Redesigning a nanobody against Hypoxic response protein 1

The target is Hypoxic response protein 1, with the sequence: MKIRDVMTRDVHLARPGDTIQDVASRMARGGFGFVPVADGDRLIGTITDRDIVVRALATGAAPSATVVEFITRDAQTVLDTDDLKVVLDLMGSKQIRRAPVVDKNGRVVGVVSLGDLSTRVKEKYAGETLESISR

The starting binder is this 120-residue nanobody: QVQLQESGGGLVQAGGSLRLSCAASGSISNVVFEGWYRQAPGKQRELVAAIINGGIIYYANSVKGRFTISRDNAANTVYLQMNSLKPEDTAVYYCNVKIELTGGGRVPYWGQGTQVTVSS

Co-folded model of the target and the binder:
Amino acid sequence: MKIRDVMTRDVHLARPGDTIQDVASRMARGGFGFVPVADGDRLIGTITDRDIVVRALATGAAPSATVVEFITRDAQTVLDTDDLKVVLDLMGSKQIRRAPVVDKNGRVVGVVSLGDLSTRVKEKYAGETLESISR
Amino acid sequence: QVQLQESGGGLVQAGGSLRLSCAASGSISNVVFEGWYRQAPGKQRELVAAIINGGIIYYANSVKGRFTISRDNAANTVYLQMNSLKPEDTAVYYCNVKIELTGGGRVPYWGQGTQVTVSS
């Protein structure tokens, strides 16, 4: 089973110049807290609702401040062709809860969460793998 | 504390070039963002160019191909080379640096601003 078979395809990308207010509004309306940031086709980082609170608001950033100011640059990505169990093990070992999914050209094609992967593996393979994740 | 000193602004005819400098001094550790903003009269301040986490370079669409951001680590100075200037580039240009605290907060430091005026 490949990541592309289970990933969230309705990806809400931000542009580097989007305001943190606009990104937070999209998070609130859509019920998500993790947004890849891309400059055209190039993924440049990620931002979470916690990042907006801790990196921006906590130090007095205006709502009009630009999302690129507060991104995580070296976010772990996974390929849409990667094996689901391999990615689950990777995310578990690195304590990564969410990751952008990219194609072979580096374009963002989805988002995956550790919880969603864990649930899909549990449904297909009982027991062992979930123990390593829940530790 | 970080202190930033901008220089290099001025009056230039359309099609001309200017180079802005932002010299940083003080306690400079854990810099995660270095950028140039501009603010034209009656408009909101906008990010023009940035070096993010020491490696990723961002340009606003309005300046791509005309402006180049760079850093001289030895001089602790960030530059903005502005070529093919247009009247629309007229603004006060501000240098900004963000330092990440242990808890993850990003504290901004601003320069005083330097005026760039592009005549037609």

Residues are numbered sequentially along each chain, not by an antibody convention. Every structure and binding outcome here is computed rather than measured.

The site centers on the target's helical residues Val68, Glu69 and Phe70, followed by Ile71 and Arg73 in a loop. Initially, the binder's Phe33, Tyr37 and Lys98 gather around the target's Glu69. The binder's CDR2 loop spans target residues from Pro16 and Ile44 to Arg73, while its CDR3 loop meets Arg55, Thr59 and Phe70.

The first candidate makes three replacements in the binder: Phe33Glu, Tyr58Ser and Gly105Asn. In silico, affinity falls far below that of the starting design, and no reliable pose emerges. Phe33, in CDR1, had rested on the target's Val68 and Glu69, and Tyr58, in CDR2, on Pro16 and Val68, while Gly105 only grazed the surface. Removing two rings and putting an acid beside the target's Glu69 could both be costly.

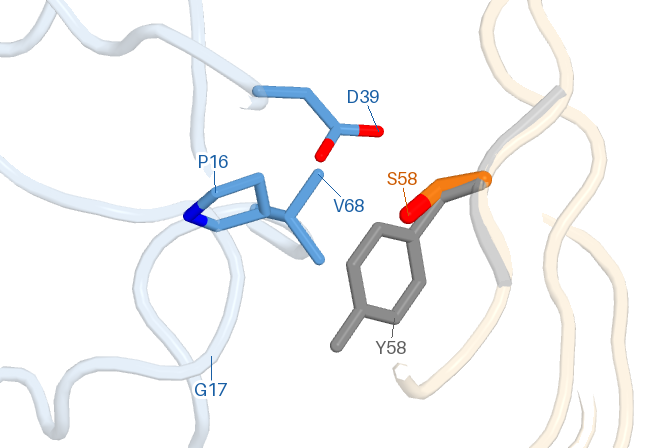
Tyr58Ser laid onto the earlier pose, with the old side chain gray, the new one orange, and the target's Pro16, Gly17, Asp39 and Val68 blue. Here and below, any dashes link polar atoms that lie close in one sampled model; a bond that most other predictions lack is treated as absent in the text.

Next come Gly105Ser and Arg106Phe in CDR3. The thing to know about this pair is that it is predicted to strengthen binding. Arg106 made several hydrogen bonds but held its positive charge close to the target's Arg55. Phe106 gives up most of those bonds, yet still packs against Arg55 and Phe70, presumably without the repulsion. Ser105, like the glycine, makes only glancing contact. This becomes the best design so far.

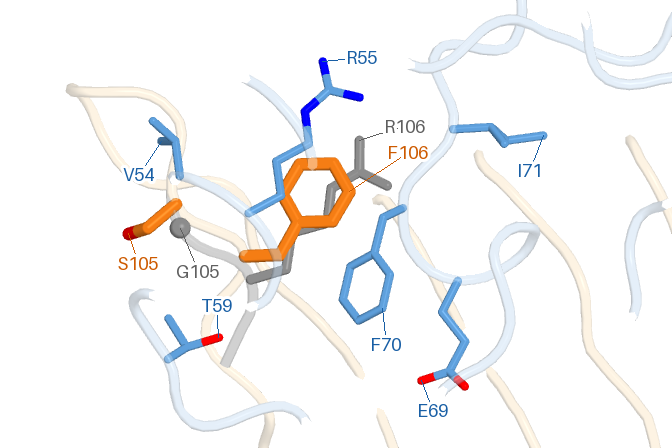
Arg106Phe and Gly105Ser beside the target's Val54, Arg55, Thr59 and Phe70.

Ile52Asp, Asn53Ile and Pro108Ile probably leave the binder holding about as tightly, by prediction. In CDR2, Asp52 trades packing on the target's Val68 and Ile71 for a salt bridge with Arg73, while Ile53 loses the asparagine's contacts with that arginine. In CDR3, Ile108 settles on the target's Thr59. Gains and losses seem to cancel, and none of the three is kept.

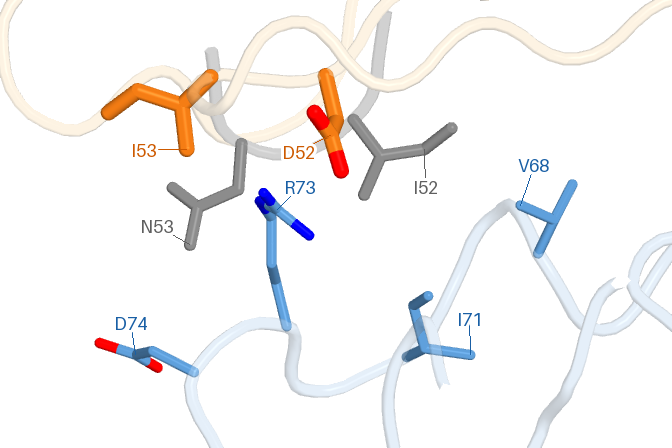
Ile52Asp and Asn53Ile near the target's Val68, Ile71, Arg73 and Asp74.

With Ile56Thr and Lys98Gly, computed affinity drops sharply relative to the best design so far, and the pose becomes uncertain. Ile56 had packed on the target's Ile44 and Arg73, and threonine offers less nonpolar surface. Lys98, in CDR3, had formed a salt bridge with the target's Glu69 and leaned on Phe70, neither of which glycine can do. Either loss could matter.

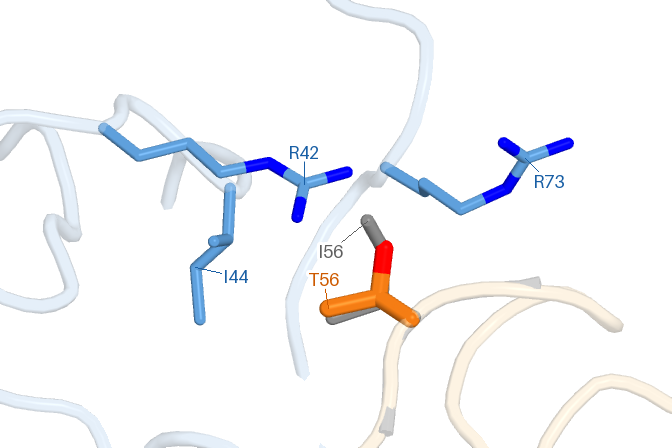
Ile56Thr laid onto the earlier pose, by the target's Arg42, Ile44 and Arg73.

What to know about Ser105Ile with Phe106Val is that the modelled interaction becomes much weaker. Val106 still meets the target's Arg55 but loses the packing on Phe70 and the backbone hydrogen bond to Thr59, and Ile105 only brushes Val54. Valine is plausibly too short to span the ring's space. A new salt bridge from the binder's Glu100 to Arg55 does not compensate.

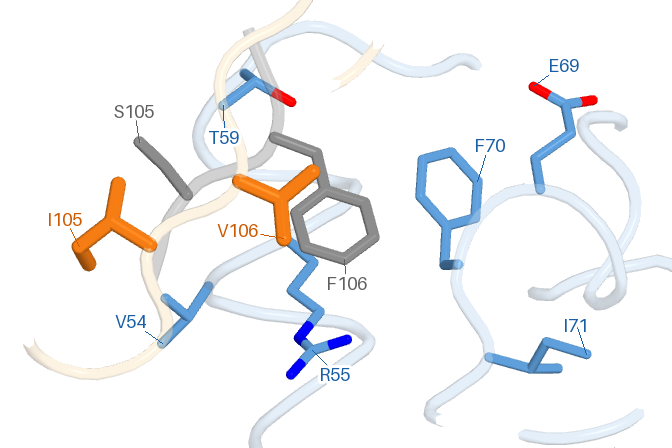
Phe106Val and Ser105Ile by the target's Val54, Arg55, Thr59 and Phe70.

Lys98Val, Gly104Ser and Val107Ile, all in CDR3, are expected to leave the binder holding far less tightly. No trustworthy pose remains to inspect. Gly104 and Val107 had hardly engaged the target, so suspicion falls on position 98, where valine cannot pair with the target's Glu69, although the other replacements might disturb the loop.

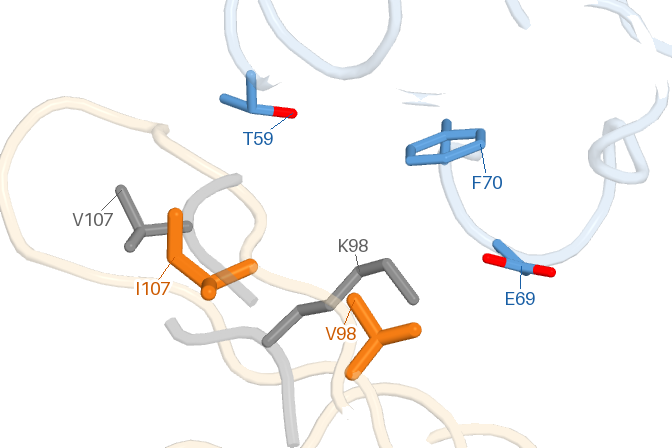
Lys98Val and Val107Ile with the target's Thr59, Glu69 and Phe70.

In silico, the Gly55Gln and Lys98Asn candidate also falls far below the best design so far, again without a dependable pose. Asparagine is polar, but lacks the charge and reach that lysine brought to the target's Glu69. The binder's Gly55 only skimmed the target's Arg73, though a glycine can matter for loop shape.

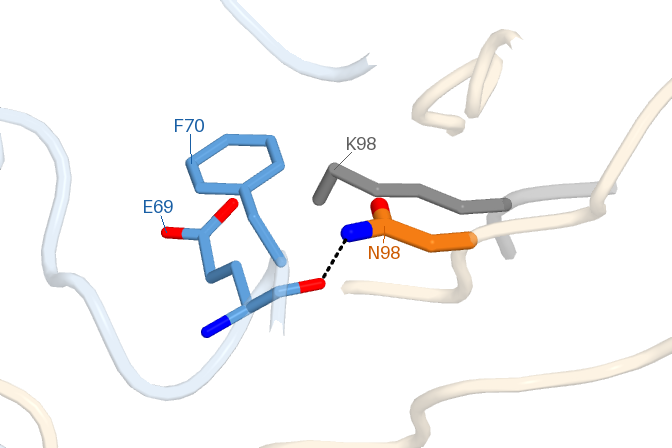
Lys98Asn beside the target's Glu69 and Phe70.

The point about Ile56Leu with Phe106Asn is that it weakens the predicted interaction. Leu56 packs on the target's Ile44 and Arg73 just as isoleucine did. Asn106 keeps its contacts with the target's Arg55 and Thr59 but leaves Phe70, and the binder's Ile52 slips off Ile71. The loss of nonpolar packing is the likeliest explanation.

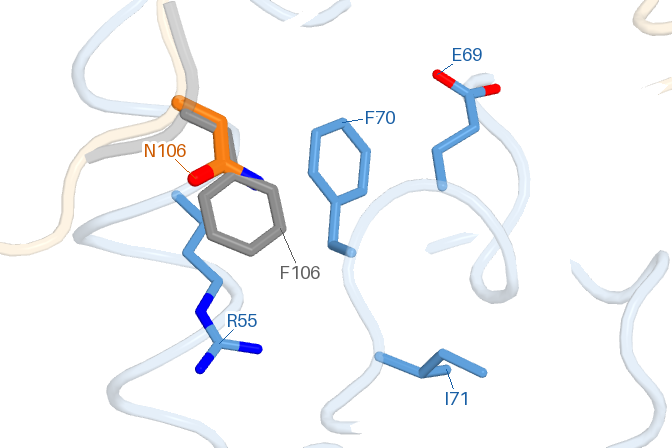
Phe106Asn among the target's Arg55, Glu69, Phe70 and Ile71.

Ile52Leu and Asn53Lys probably tighten binding, according to the prediction. Leu52 stays on the target's Val68 and exchanges Ile71 for Arg73. Lys53 preserves the packing and backbone hydrogen bond with Arg73 and adds a salt bridge to the target's Asp74, which a long, positive side chain is well suited to reach. The binder's framework Gln44 also gains a hydrogen bond to the target's Ser64. Both replacements are carried forward.

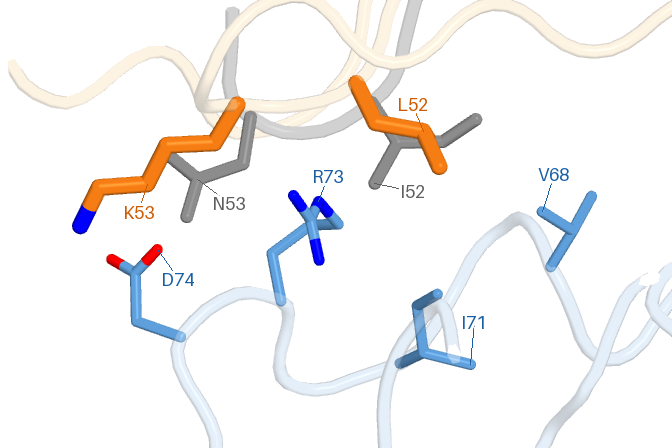
Ile52Leu and Asn53Lys against the target's Val68, Ile71, Arg73 and Asp74.

For Phe33Leu, Lys53Arg and Tyr58Val, computed affinity declines relative to this new best design. Leu33 still packs on the target's Glu69. Arg53 keeps the backbone hydrogen bond to the target's Arg73 but loses the packing there and the Asp74 salt bridge. Val58 reaches only Val68, where tyrosine also covered Pro16 and Gly17. The interface appears to thin at both CDR2 positions.

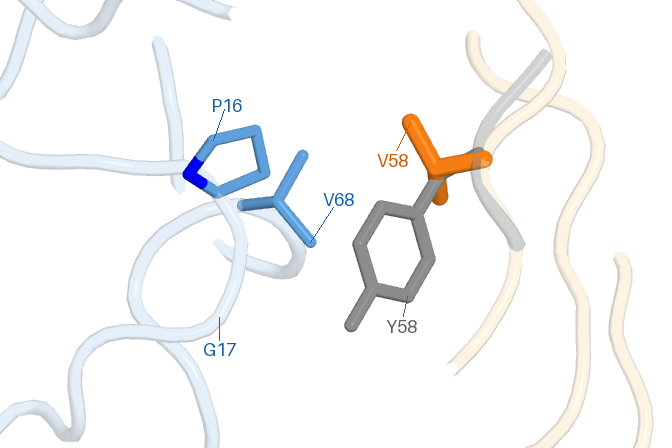
Tyr58Val opposite the target's Pro16, Gly17 and Val68.

The thing to know about Ile28Leu, Ile56Trp and Gly103Asp is that together they strengthen modelled binding. Trp56 keeps the target's Ile44, lets go of Arg73 and spreads onto Pro16 and Asp39, as a broad ring system can. The binder's Leu47 also gains packing on the target's Thr66. Neither Leu28 nor Asp103 makes lasting contact, so tryptophan is the likely contributor, though it is not tested alone. All three join the best design so far.

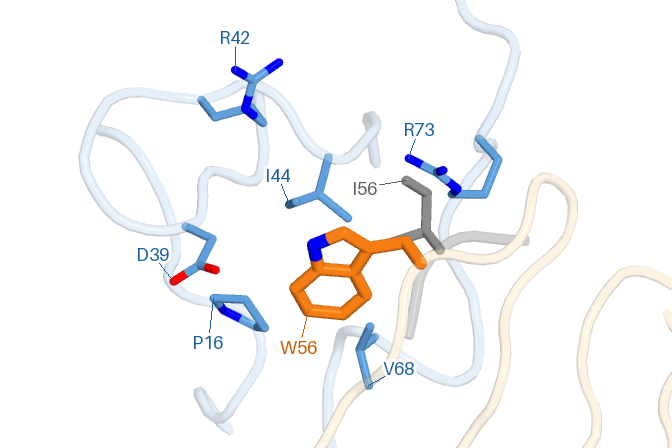
Ile56Trp with the target's Pro16, Asp39, Ile44 and Arg73.

Gly54Ser with Phe106Leu is expected to loosen binding. Leu106 retains both packing partners, the target's Arg55 and Phe70, so its contacts do not explain the decline. Ser54 loses the glycine's light touch on the target's Arg73, the binder's Leu52 leaves Ile71, and Lys53 leaves Arg73. The binder's Val32 and Glu100 pick up that arginine instead, which suggests a shift around CDR2.

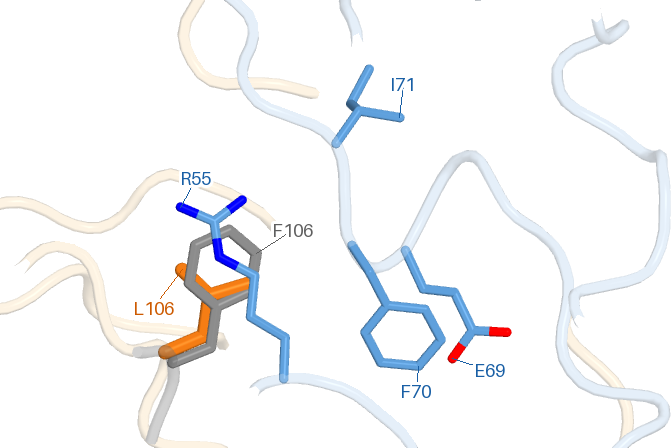
Phe106Leu near the target's Arg55, Glu69, Phe70 and Ile71.

In silico, Lys98Asn with Ser105Thr lowers affinity relative to the best design so far. This time asparagine has a pose to examine: it hydrogen-bonds to both the side chain and backbone of the target's Glu69. Thr105 gains packing on the target's Val54, while the binder's Gln44 loses its bond to Ser64. Neutral hydrogen bonds appear to be an incomplete substitute for the lysine's salt bridge.

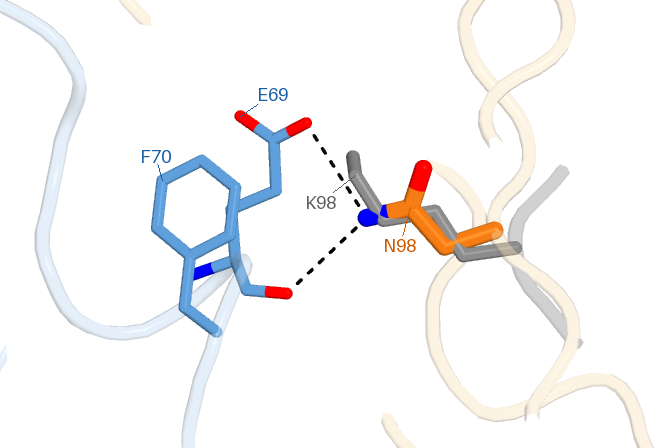
Lys98Asn facing the target's Glu69 and Phe70.

What matters about Gly104Tyr with Phe106Ile is that predicted binding weakens. Tyr104 keeps the backbone hydrogen bond that glycine makes to the target's Arg55, but its ring finds no partner. Ile106 packs on Arg55 and misses Phe70, as valine and asparagine did, which again suggests that this contact is worth preserving.

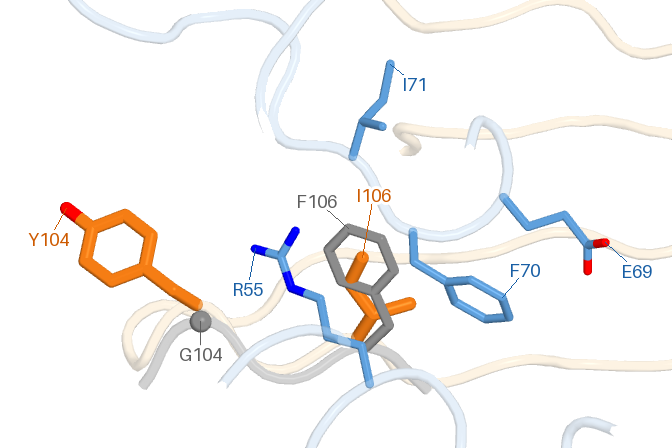
Phe106Ile and Gly104Tyr by the target's Arg55 and Phe70.

Leu52Lys with Phe106Ile probably leaves binding far weaker, and the prediction yields no convincing pose. Leu52 had lain against the target's Ile71 and Arg73, where lysine would bring positive charge to a nonpolar residue and another positive one. That may compound the loss of the ring at binder position 106, since the previous Ile106 candidate kept its pose.

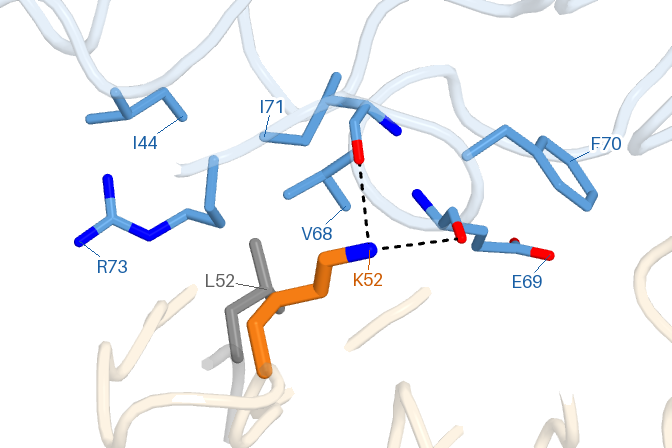
Leu52Lys near the target's Val68, Ile71 and Arg73.

With Phe33Arg and Lys53Arg, computed affinity slips below the best design so far. Arg33 gives up packing on the target's Glu69 for hydrogen bonds to the backbone of Val68, Glu69 and Ile71, plus packing on Ile71. Arg53 keeps the salt bridge to the target's Asp74 but loses lysine's packing and its backbone bond to Arg73. The new polar contacts may not repay the cost of shedding water from an arginine.

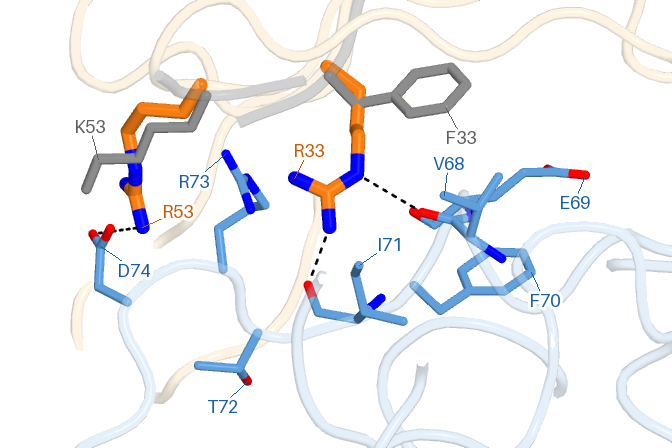
Phe33Arg and Lys53Arg along the target's stretch from Val68 to Asp74.

The thing to know about Leu52Trp, Tyr58Ser and Ser105Thr is that the modelled interaction weakens greatly. Trp52 adds the target's Glu69 to leucine's partners and Thr105 packs on Val54, but Ser58 abandons Pro16, Gly17, Thr66 and Val68. The binder's Phe33, Leu47 and Lys53 also lose contacts. Uncovering the tyrosine's patch is a plausible cause, and the bulky tryptophan may displace its neighbors.

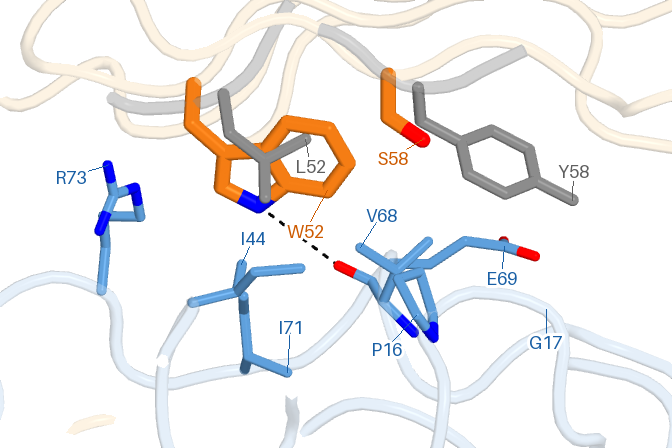
Leu52Trp and Tyr58Ser with the target's Pro16, Gly17, Val68, Glu69, Ile71 and Arg73.

Leu52Gln, Tyr58Lys and Gly104Leu are expected to leave the binder holding much less tightly, with no settled pose. Flexible polar side chains replace the leucine on the target's Ile71 and Arg73 and the ring over Pro16 and Val68, probably a poor match for that packing. Leucine at binder position 104 could also constrain the backbone that bonded to the target's Arg55.

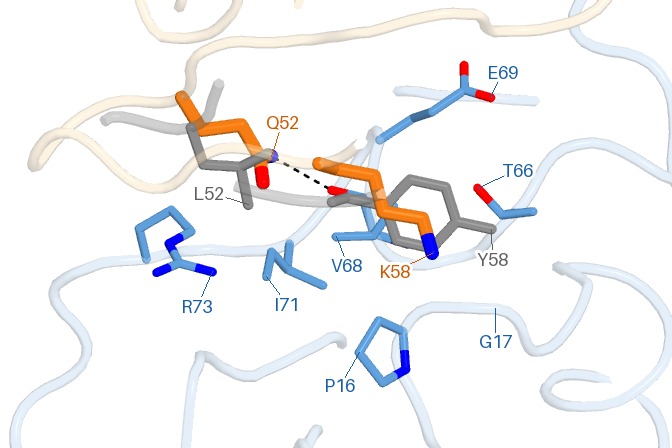
Leu52Gln and Tyr58Lys by the target's Pro16, Thr66, Val68, Ile71 and Arg73.

The best design overall carries Ile28Leu, Ile52Leu, Asn53Lys, Ile56Trp, Gly103Asp, Gly105Ser and Arg106Phe. It is predicted to bind far better than the starting nanobody, with a confidently modelled interface.

Its sequence is: QVQLQESGGGLVQAGGSLRLSCAASGSLSNVVFEGWYRQAPGKQRELVAAILKGGWIYYANSVKGRFTISRDNAANTVYLQMNSLKPEDTAVYYCNVKIELTDGSFVPYWGQGTQVTVSS

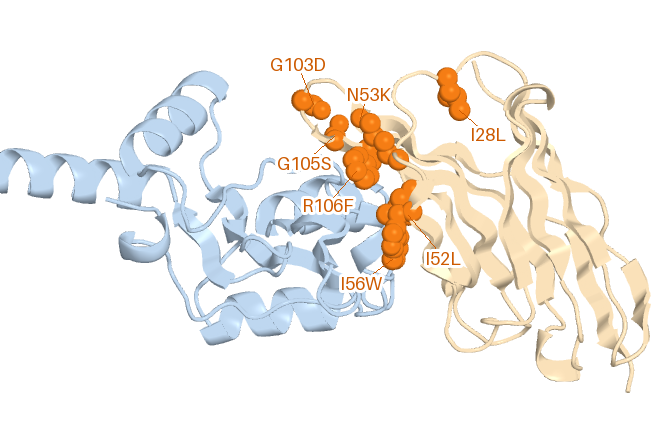
The whole final complex, with the target pale blue, the binder pale orange, and side chains that differ from the start as orange spheres.

For this target, the predictions favor broad packing combined with well-placed charges, though replacements always come in groups and individual roles remain inferences. The target's Glu69 is best met by the binder's Lys98, supported by Phe33 and a hydrogen bond from Tyr37. The target's Arg55 and Phe70 suit an uncharged ring, Phe106, with the binder's Glu100 and the backbone of Gly104 also engaging Arg55. In CDR2, the predictions favor Leu52 against Ile71 and Arg73, Lys53 reaching Asp74, and the large aromatics Trp56 and Tyr58 covering the surface around Pro16, Ile44 and Val68.

They argue against removing the binder's charge at 98, losing the ring at 33, 58 or 106, and placing arginine at 53 or 106. Lysine, glutamine and tryptophan at 52 appear only in candidates predicted to be much weaker, whereas aspartate, which pairs with the target's Arg73, seems tolerated.